Side-chain changes in a minibinder against a CobQ/CobB/MinD/ParA domain protein

The target was a CobQ/CobB/MinD/ParA nucleotide binding domain-containing protein from Gammaproteobacteria.

Target sequence: MDTPEQSNKQRSSAEPMVSIQVLNACRILVINGKGGAGKTTVSTNLAAWLAHRGERTVLVDADPQASSHYWVTHRDPVLPSIYSVKIETNSRTTRSFQWRAPKPTRWLITDAPPGLTGPALDDLVQDHDLIVVPVQPSDIDIRASARFIGELLLTQNMRRKRRPIAVVANRVKQQTNAWERLQKFLLSLNIPFPATLRDTQNYVRAYSEGRGIVDYPFQSHARDRQDWEILIRWLDAQNSTHEWLKDESPSNTITNAS

Starting minibinder, 80 residues: MSLEEYEEAGELSEEQVEEIKKEFIEALAKAKNHEEIIALARKYSDVLTKDDDLLDLTFMVFQFFYNQGDLEAFKEELSS

Backbone model:
């Protein structure tokens, strides 16, 4: 009795596992202190896109609800594979043993738990290269997100070495004064706002099917794919200046913008 | 009113907003280094997110750190 779904997710199980702290990959932290901001939607769609490009991709699920890990376990094995890691907060294993990935990983995406502040937030910043902050457009969520971005910028590791940040507007239906203020602030810091994800059932359906938007035929999801292409171009630009991708050879000088 | 009382209050009146703004700016003007400014930003963080004008003050502090601003010039800007 074989279980082929398990074998698809475990193709790289014979490869050495290393701590993400020394992983030679681009490590992306998807985080907002507020729950329900769209971290899982962003994390799963980024992972699907990068896997679709044929690049070794790991999705670390650090949220107790395990929504992105569950998504990987239900992903059709004919789709480009994604290795997932579930972080167990009540496990007897140490954090250094849980925060590991296969050595040949090129992209690591962490779906962070909500409510992180202080030292716990700083530890995650230490272990990642890029940060993506999903934000919902209500006034309450925008103010909470602004506070979280401030907490992020004031962490010891961000002050010591700035990680590039991108903000993703999730489920946008309308503009508010707080939204305009946040956008102006982010622009003044050259913190890009590359993508605005619309409020659509496409994301609910994709999640239930273990898919990202990229996994559907182009014509059926062209509008949503455009939003992701902008974010992916930003990620690629950051990689052209990052030392972990030494064999990248960009001739494009605009990738130096932060 | 104490900072804790403002944090627990609902909507802030225009008078309360001006009082908090003045208190925060005065404290920032007295700061001797970056660490004191960070401590003040953290101390006021819950209150500063309650109103658009207070949120703008928060952004001004974040811009200072992000741009590696001169402390003396930052203090001069606070008086505007």

Every structure and effect described here came from a computed prediction of the interface, not from measurement.

The first design combined D51G, in a binder loop, with Y66E, in helix 4, and its modelled interaction was weaker than that of the start. The binder's Asp51 had only grazed target Arg143, whereas Tyr66 had rested against target Arg162 and Leu189, hydrogen bonding to the former and to the backbone of the latter. Losing that ring may have been the greater cost, but the mutations came together and the variant could not be placed reliably. The starting sequence remained the current lead.

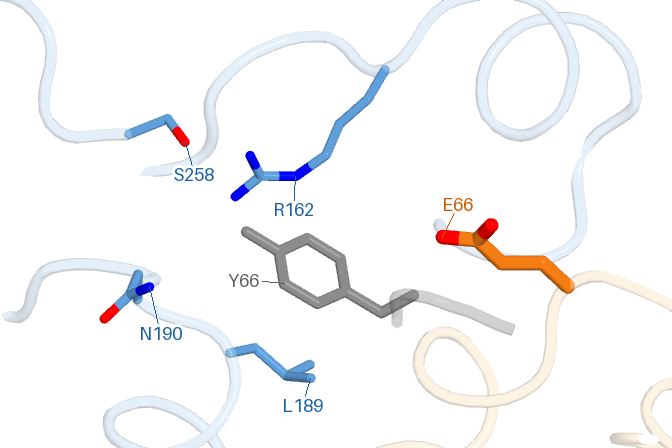
Y66E is laid onto the earlier design's pose near target Arg162 and Leu189, with the old side chain in gray, the new one in orange and target residues in blue. The close-ups each come from a single predicted structure, whose polar contacts are dashed; the text goes by what most predictions agree on, which may be fewer bonds.

F62L, in helix 4, made the modelled interaction much stronger. The binder's Phe62 had lain against target Gly150, Leu154 and Phe185, and leucine kept these partners while adding Leu153. Nearby, binder Leu55 reached target Ala146, and binder Tyr66 traded its earlier hydrogen bonds for one to the backbone of target Leu153. A smaller hydrophobic side chain probably let the helix settle better against this nonpolar surface. This design became the current lead.

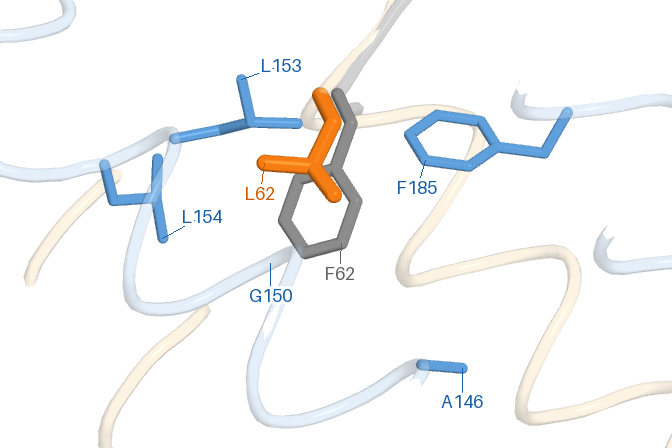
F62L is shown with target Gly150, Leu153, Leu154 and Phe185.

With K50Y, at the end of helix 3, the modelled interaction got weaker. The backbone of binder Lys50 had hydrogen bonded to target Arg143, which the tyrosine hardly reached. A salt bridge from binder Asp53 to target Arg181 also disappeared, as did the contact between binder Leu55 and target Ala146. Some new packing on target Leu154 apparently did not compensate.

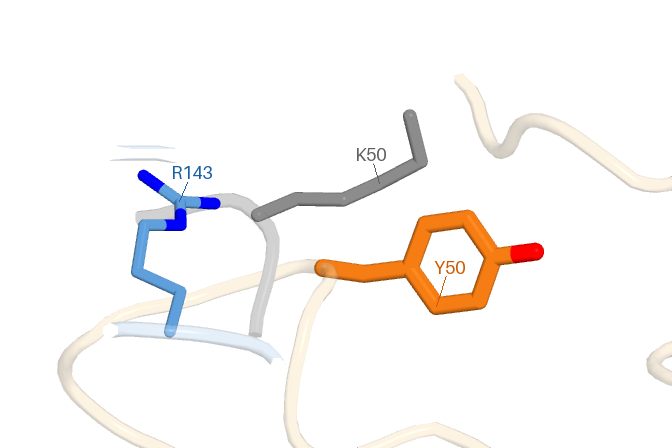
K50Y is shown beside target Arg143.

The next design carried T49E, also in helix 3, and had a weaker modelled interaction than the current lead. Both threonine and glutamate leaned on target Arg147, but the added negative charge produced no salt bridge. Binder Lys50 lost its backbone hydrogen bond to target Arg143, and binder Arg42 came close to the like charge of target Arg159. The cost may therefore have arisen away from the mutated residue.

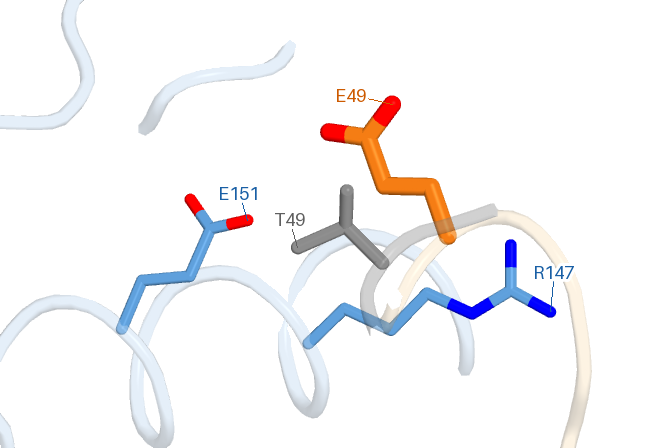
T49E is shown near target Arg147 and Glu151, with the old binder laid onto the new pose.

Pairing K50D in helix 3 with F59Y in helix 4 weakened the modelled interaction sharply. In the current lead, Phe59 sat among target Ala146, Arg181, Leu182 and Phe185, while the Lys50 backbone held target Arg143. A tyrosine hydroxyl could be hard to accommodate in that largely nonpolar pocket, but the prediction gave no dependable arrangement, and either mutation could have been responsible.

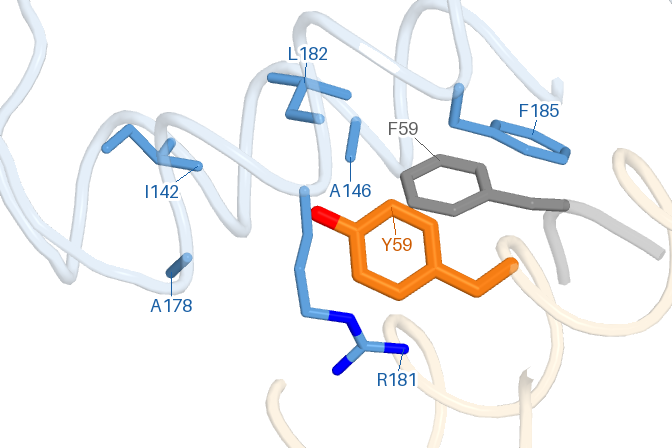
F59Y is shown among target Ala146, Arg181, Leu182 and Phe185.

D52Q and N67L, at opposite ends of helix 4, together left the modelled interaction far weaker. The binder's Asp52 had formed a salt bridge with target Arg143 and touched Asn177 and Arg181, whereas Asn67 had only brushed target Ser188 and Leu189. Removing a negative charge between two arginines seemed the likelier cause, although the variant's position was too uncertain to check this.

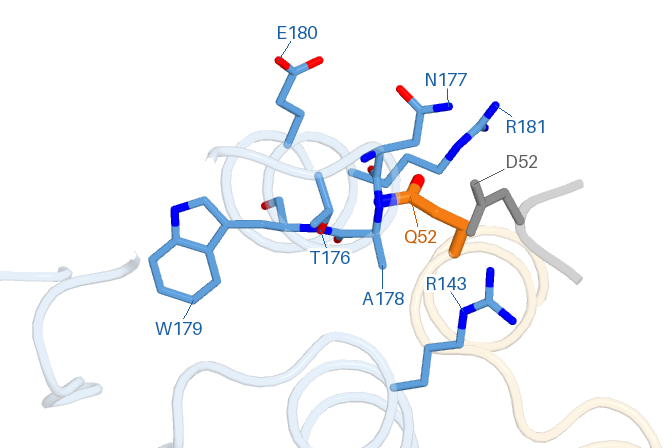
D52Q is laid onto the earlier design's pose near target Arg143, Asn177 and Arg181.

Another design joined S45D in helix 3 to F59E in helix 4, and the modelled interaction became much weaker. The binder's Ser45 had hydrogen bonded to target Arg147, and Phe59 had occupied the pocket beside target Leu182 and Phe185. No trustworthy pose emerged. Replacing a pocket-filling ring with a charge is usually costly, though its share could not be separated from that of S45D.

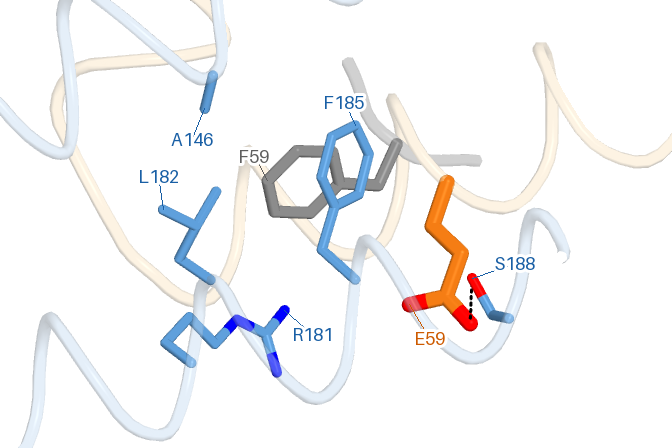
F59E is shown with target Ala146, Arg181, Leu182 and Phe185.

T58Y and Q63E, both in helix 4, strengthened the modelled interaction. The binder's Thr58 had made no consistent contact, while Tyr58 reached target Gly150, where the absence of a side chain leaves room for a ring. Glu63 did what Gln63 had done, resting on target Phe185 and hydrogen bonding to Ser188. Elsewhere, binder Ile38 gained contact with target Leu154, and the backbone hydrogen bond to target Arg143 passed from binder Lys50 to Thr49. The added packing may have helped, but neither mutation was tested alone. Both were carried forward with F62L in the current lead.

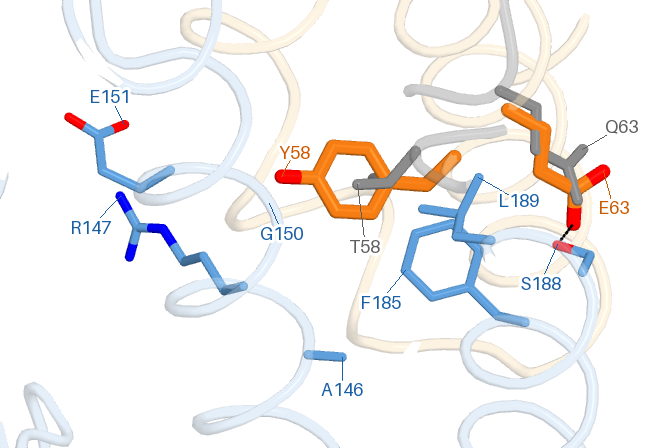
T58Y and Q63E are shown with target Gly150, Phe185 and Ser188.

The combination of E35M in helix 3 and L55A in helix 4 gave a far weaker modelled interaction. Methionine could not keep the salt bridge that binder Glu35 had made with target Arg159. Alanine, much shorter than Leu55, lost hold of target Ala178 and Arg181, and binder Asp52 also lost its salt bridge to that arginine. Each mutation removed a contact, so both plausibly contributed.

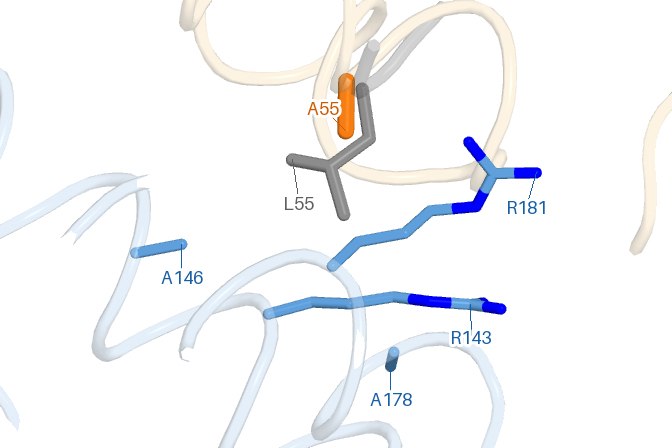
L55A is shown near target Ala146, Ala178 and Arg181.

On its own, F59I made the modelled interaction much weaker. Where the binder's phenylalanine had touched target Ala146, Arg181, Leu182 and Phe185, isoleucine retained only Phe185. Binder Leu55 also came away from target Ala178. Hydrophobic character alone appeared insufficient here, and the pocket probably needed the reach and flat shape of the ring.

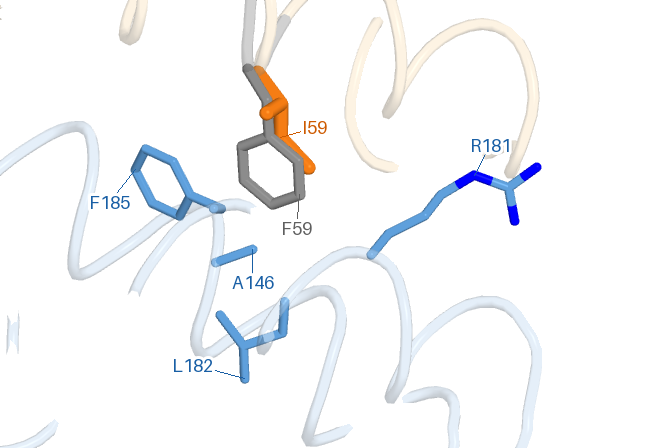
F59I is shown among target Ala146, Arg181, Leu182 and Phe185.

When F59E was paired with F65D, further along helix 4, the modelled interaction weakened greatly. The binder's Glu59 touched target Phe185 and hydrogen bonded to Ser188, but left the rest of the pocket. Binder Asp65 kept the old ring's contacts with target Leu154 and Arg159 and added a salt bridge to the arginine. The new polar bonds apparently could not replace the lost packing, consistent with the result for F59I.

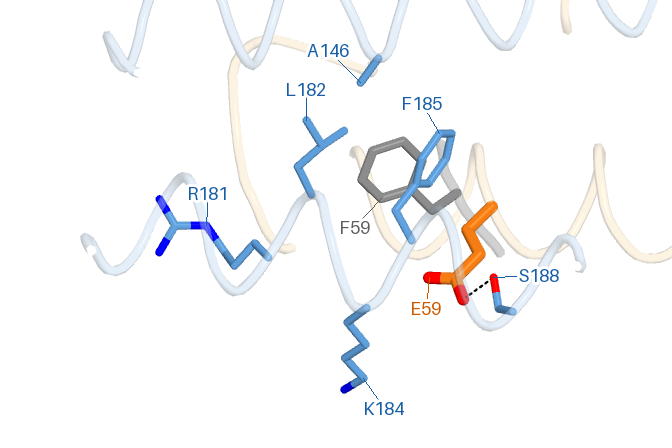
F59E is shown with target Arg181, Leu182, Phe185 and Ser188.

A design with S45M in helix 3 and F65Y in helix 4 showed a much weaker modelled interaction. Methionine removed the hydroxyl of binder Ser45, a residue that had hydrogen bonded to target Arg147. Tyrosine added a hydroxyl where binder Phe65 had met target Leu154 and Arg159. Without a reliable placement for this variant, the contacts could not show which change mattered.

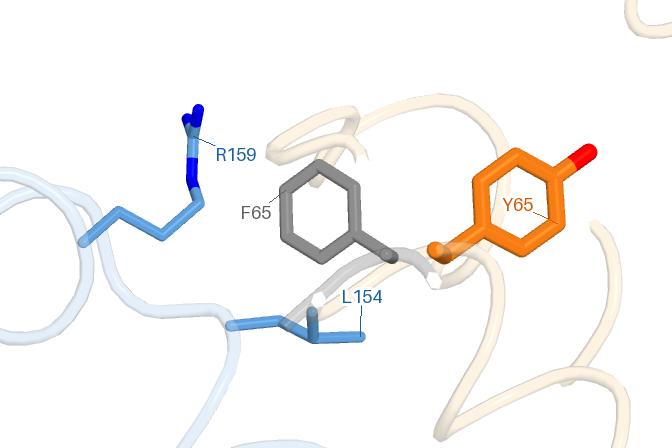
F65Y is shown beside target Leu154 and Arg159.

With D46Q in helix 3 and F65L in helix 4, the modelled interaction got stronger. The binder's Gln46 stayed against target Arg147, with a hydrogen bond in place of the aspartate's salt bridge. Leu65 kept target Leu154 but no longer reached Arg159. Binder Tyr66 gained a backbone hydrogen bond to target Arg162, while binder Glu63 lost target Phe185 and Ser188. These exchanges did not clearly explain the gain, though leucine may have fitted more easily than the ring. Both mutations joined the current lead.

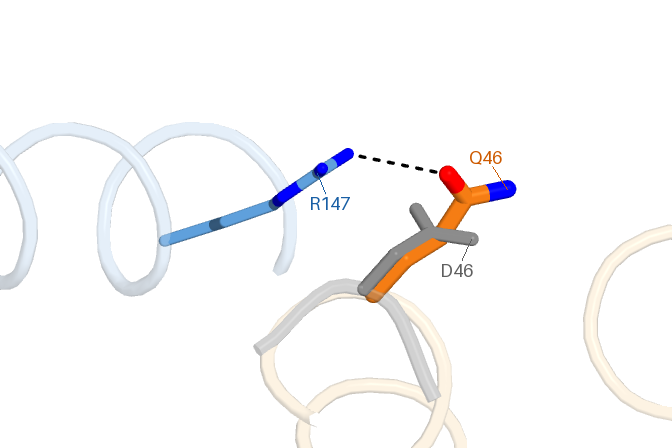
D46Q is shown beside target Arg147.

D56Q and E63W, both in helix 4, weakened the modelled interaction. The binder's Asp56 had formed a salt bridge with target Arg181, whereas Gln56 lay against target Leu189, and binder Asp52 lost its bridge to Arg181 too. Glu63 had touched only target Leu189, while Trp63 spread across Leu153, Asn190, Ile191 and Pro192 and hydrogen bonded to the Leu189 backbone. The wider contact seemingly did not repay the lost charge pairing.

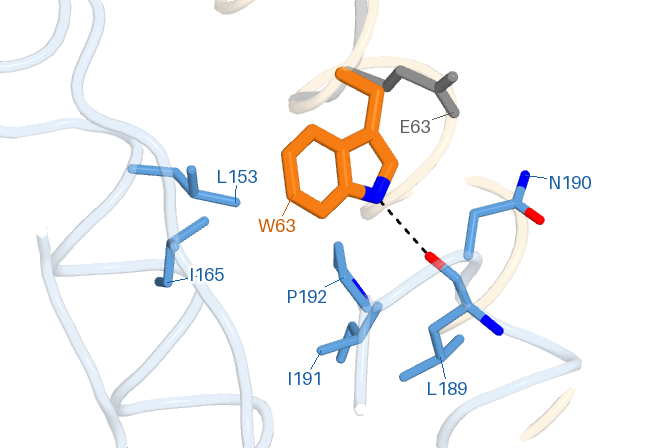
E63W is shown near target Leu153, Leu189, Ile191 and Pro192, with the old binder laid onto the new pose.

Combining F59W with N67Q in helix 4 produced a far weaker modelled interaction. The binder's Trp59 met the same target residues as Phe59, and position 67 remained at the fringe. However, the binder shifted, losing the Thr49 backbone hydrogen bond to target Arg143, the Asp52 salt bridge to target Arg181 and the packing of Ser45 on target Arg147. The larger ring may have pushed the helices out of position, although N67Q could not be ruled out.

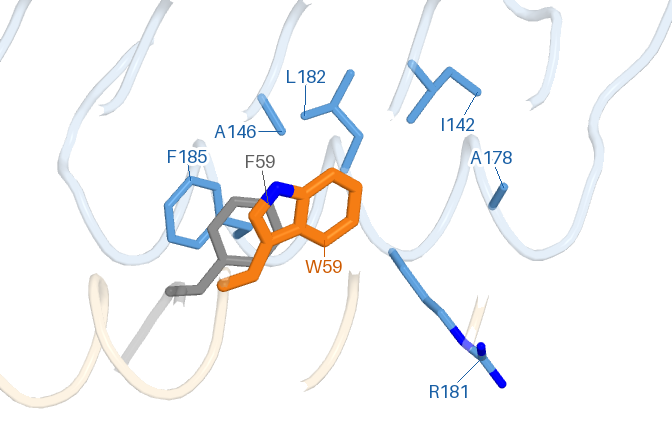
F59W is shown among target Ala146, Arg181, Leu182 and Phe185.

The best design overall carried D46Q, T58Y, F62L, Q63E and F65L. Its modelled interaction was much stronger than that of the start, and its interface was predicted with confidence.

Final sequence: MSLEEYEEAGELSEEQVEEIKKEFIEALAKAKNHEEIIALARKYSQVLTKDDDLLDLYFMVLEFLYNQGDLEAFKEELSS

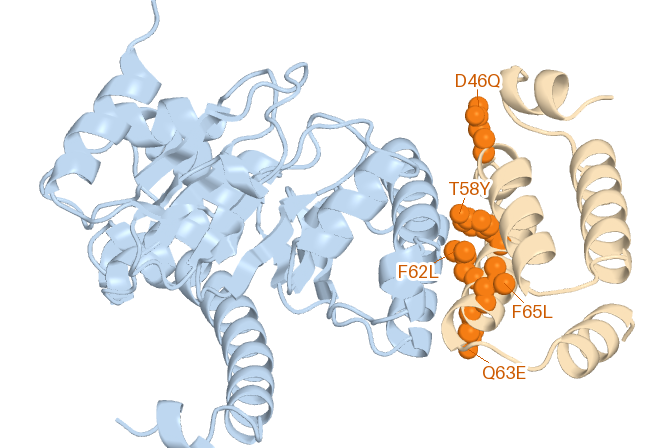
The whole final complex is shown with the target in pale blue, the binder in pale orange and the side chains that differ from the start as orange spheres.

For this target, the predictions favored a closely fitted hydrophobic face on binder helix 4. The clearest preferences were phenylalanine at 59, in the pocket formed by target Ala146, Arg181, Leu182 and Phe185, and leucine at 62, against target Gly150, Leu154 and Phe185. Binder Leu55, Leu65 and Tyr66 extended that face, although the evidence for them, as for Gln46, Tyr58 and Glu63, came from paired mutations.

Around this core, the predictions favored acidic or polar partners for the target's arginines: binder Asp52 and Asp56 for Arg181, Asp52 and the Thr49 backbone for Arg143, Ser45 and Gln46 for Arg147, and Glu35 for Arg159. They argued against making binder position 59 smaller, larger or more polar, against shortening Leu55, and against neutralizing the aspartates beside target Arg181. Simply adding an acid near an arginine did not reliably improve predicted binding, and every design that replaced an interface aromatic ring with one fared worse.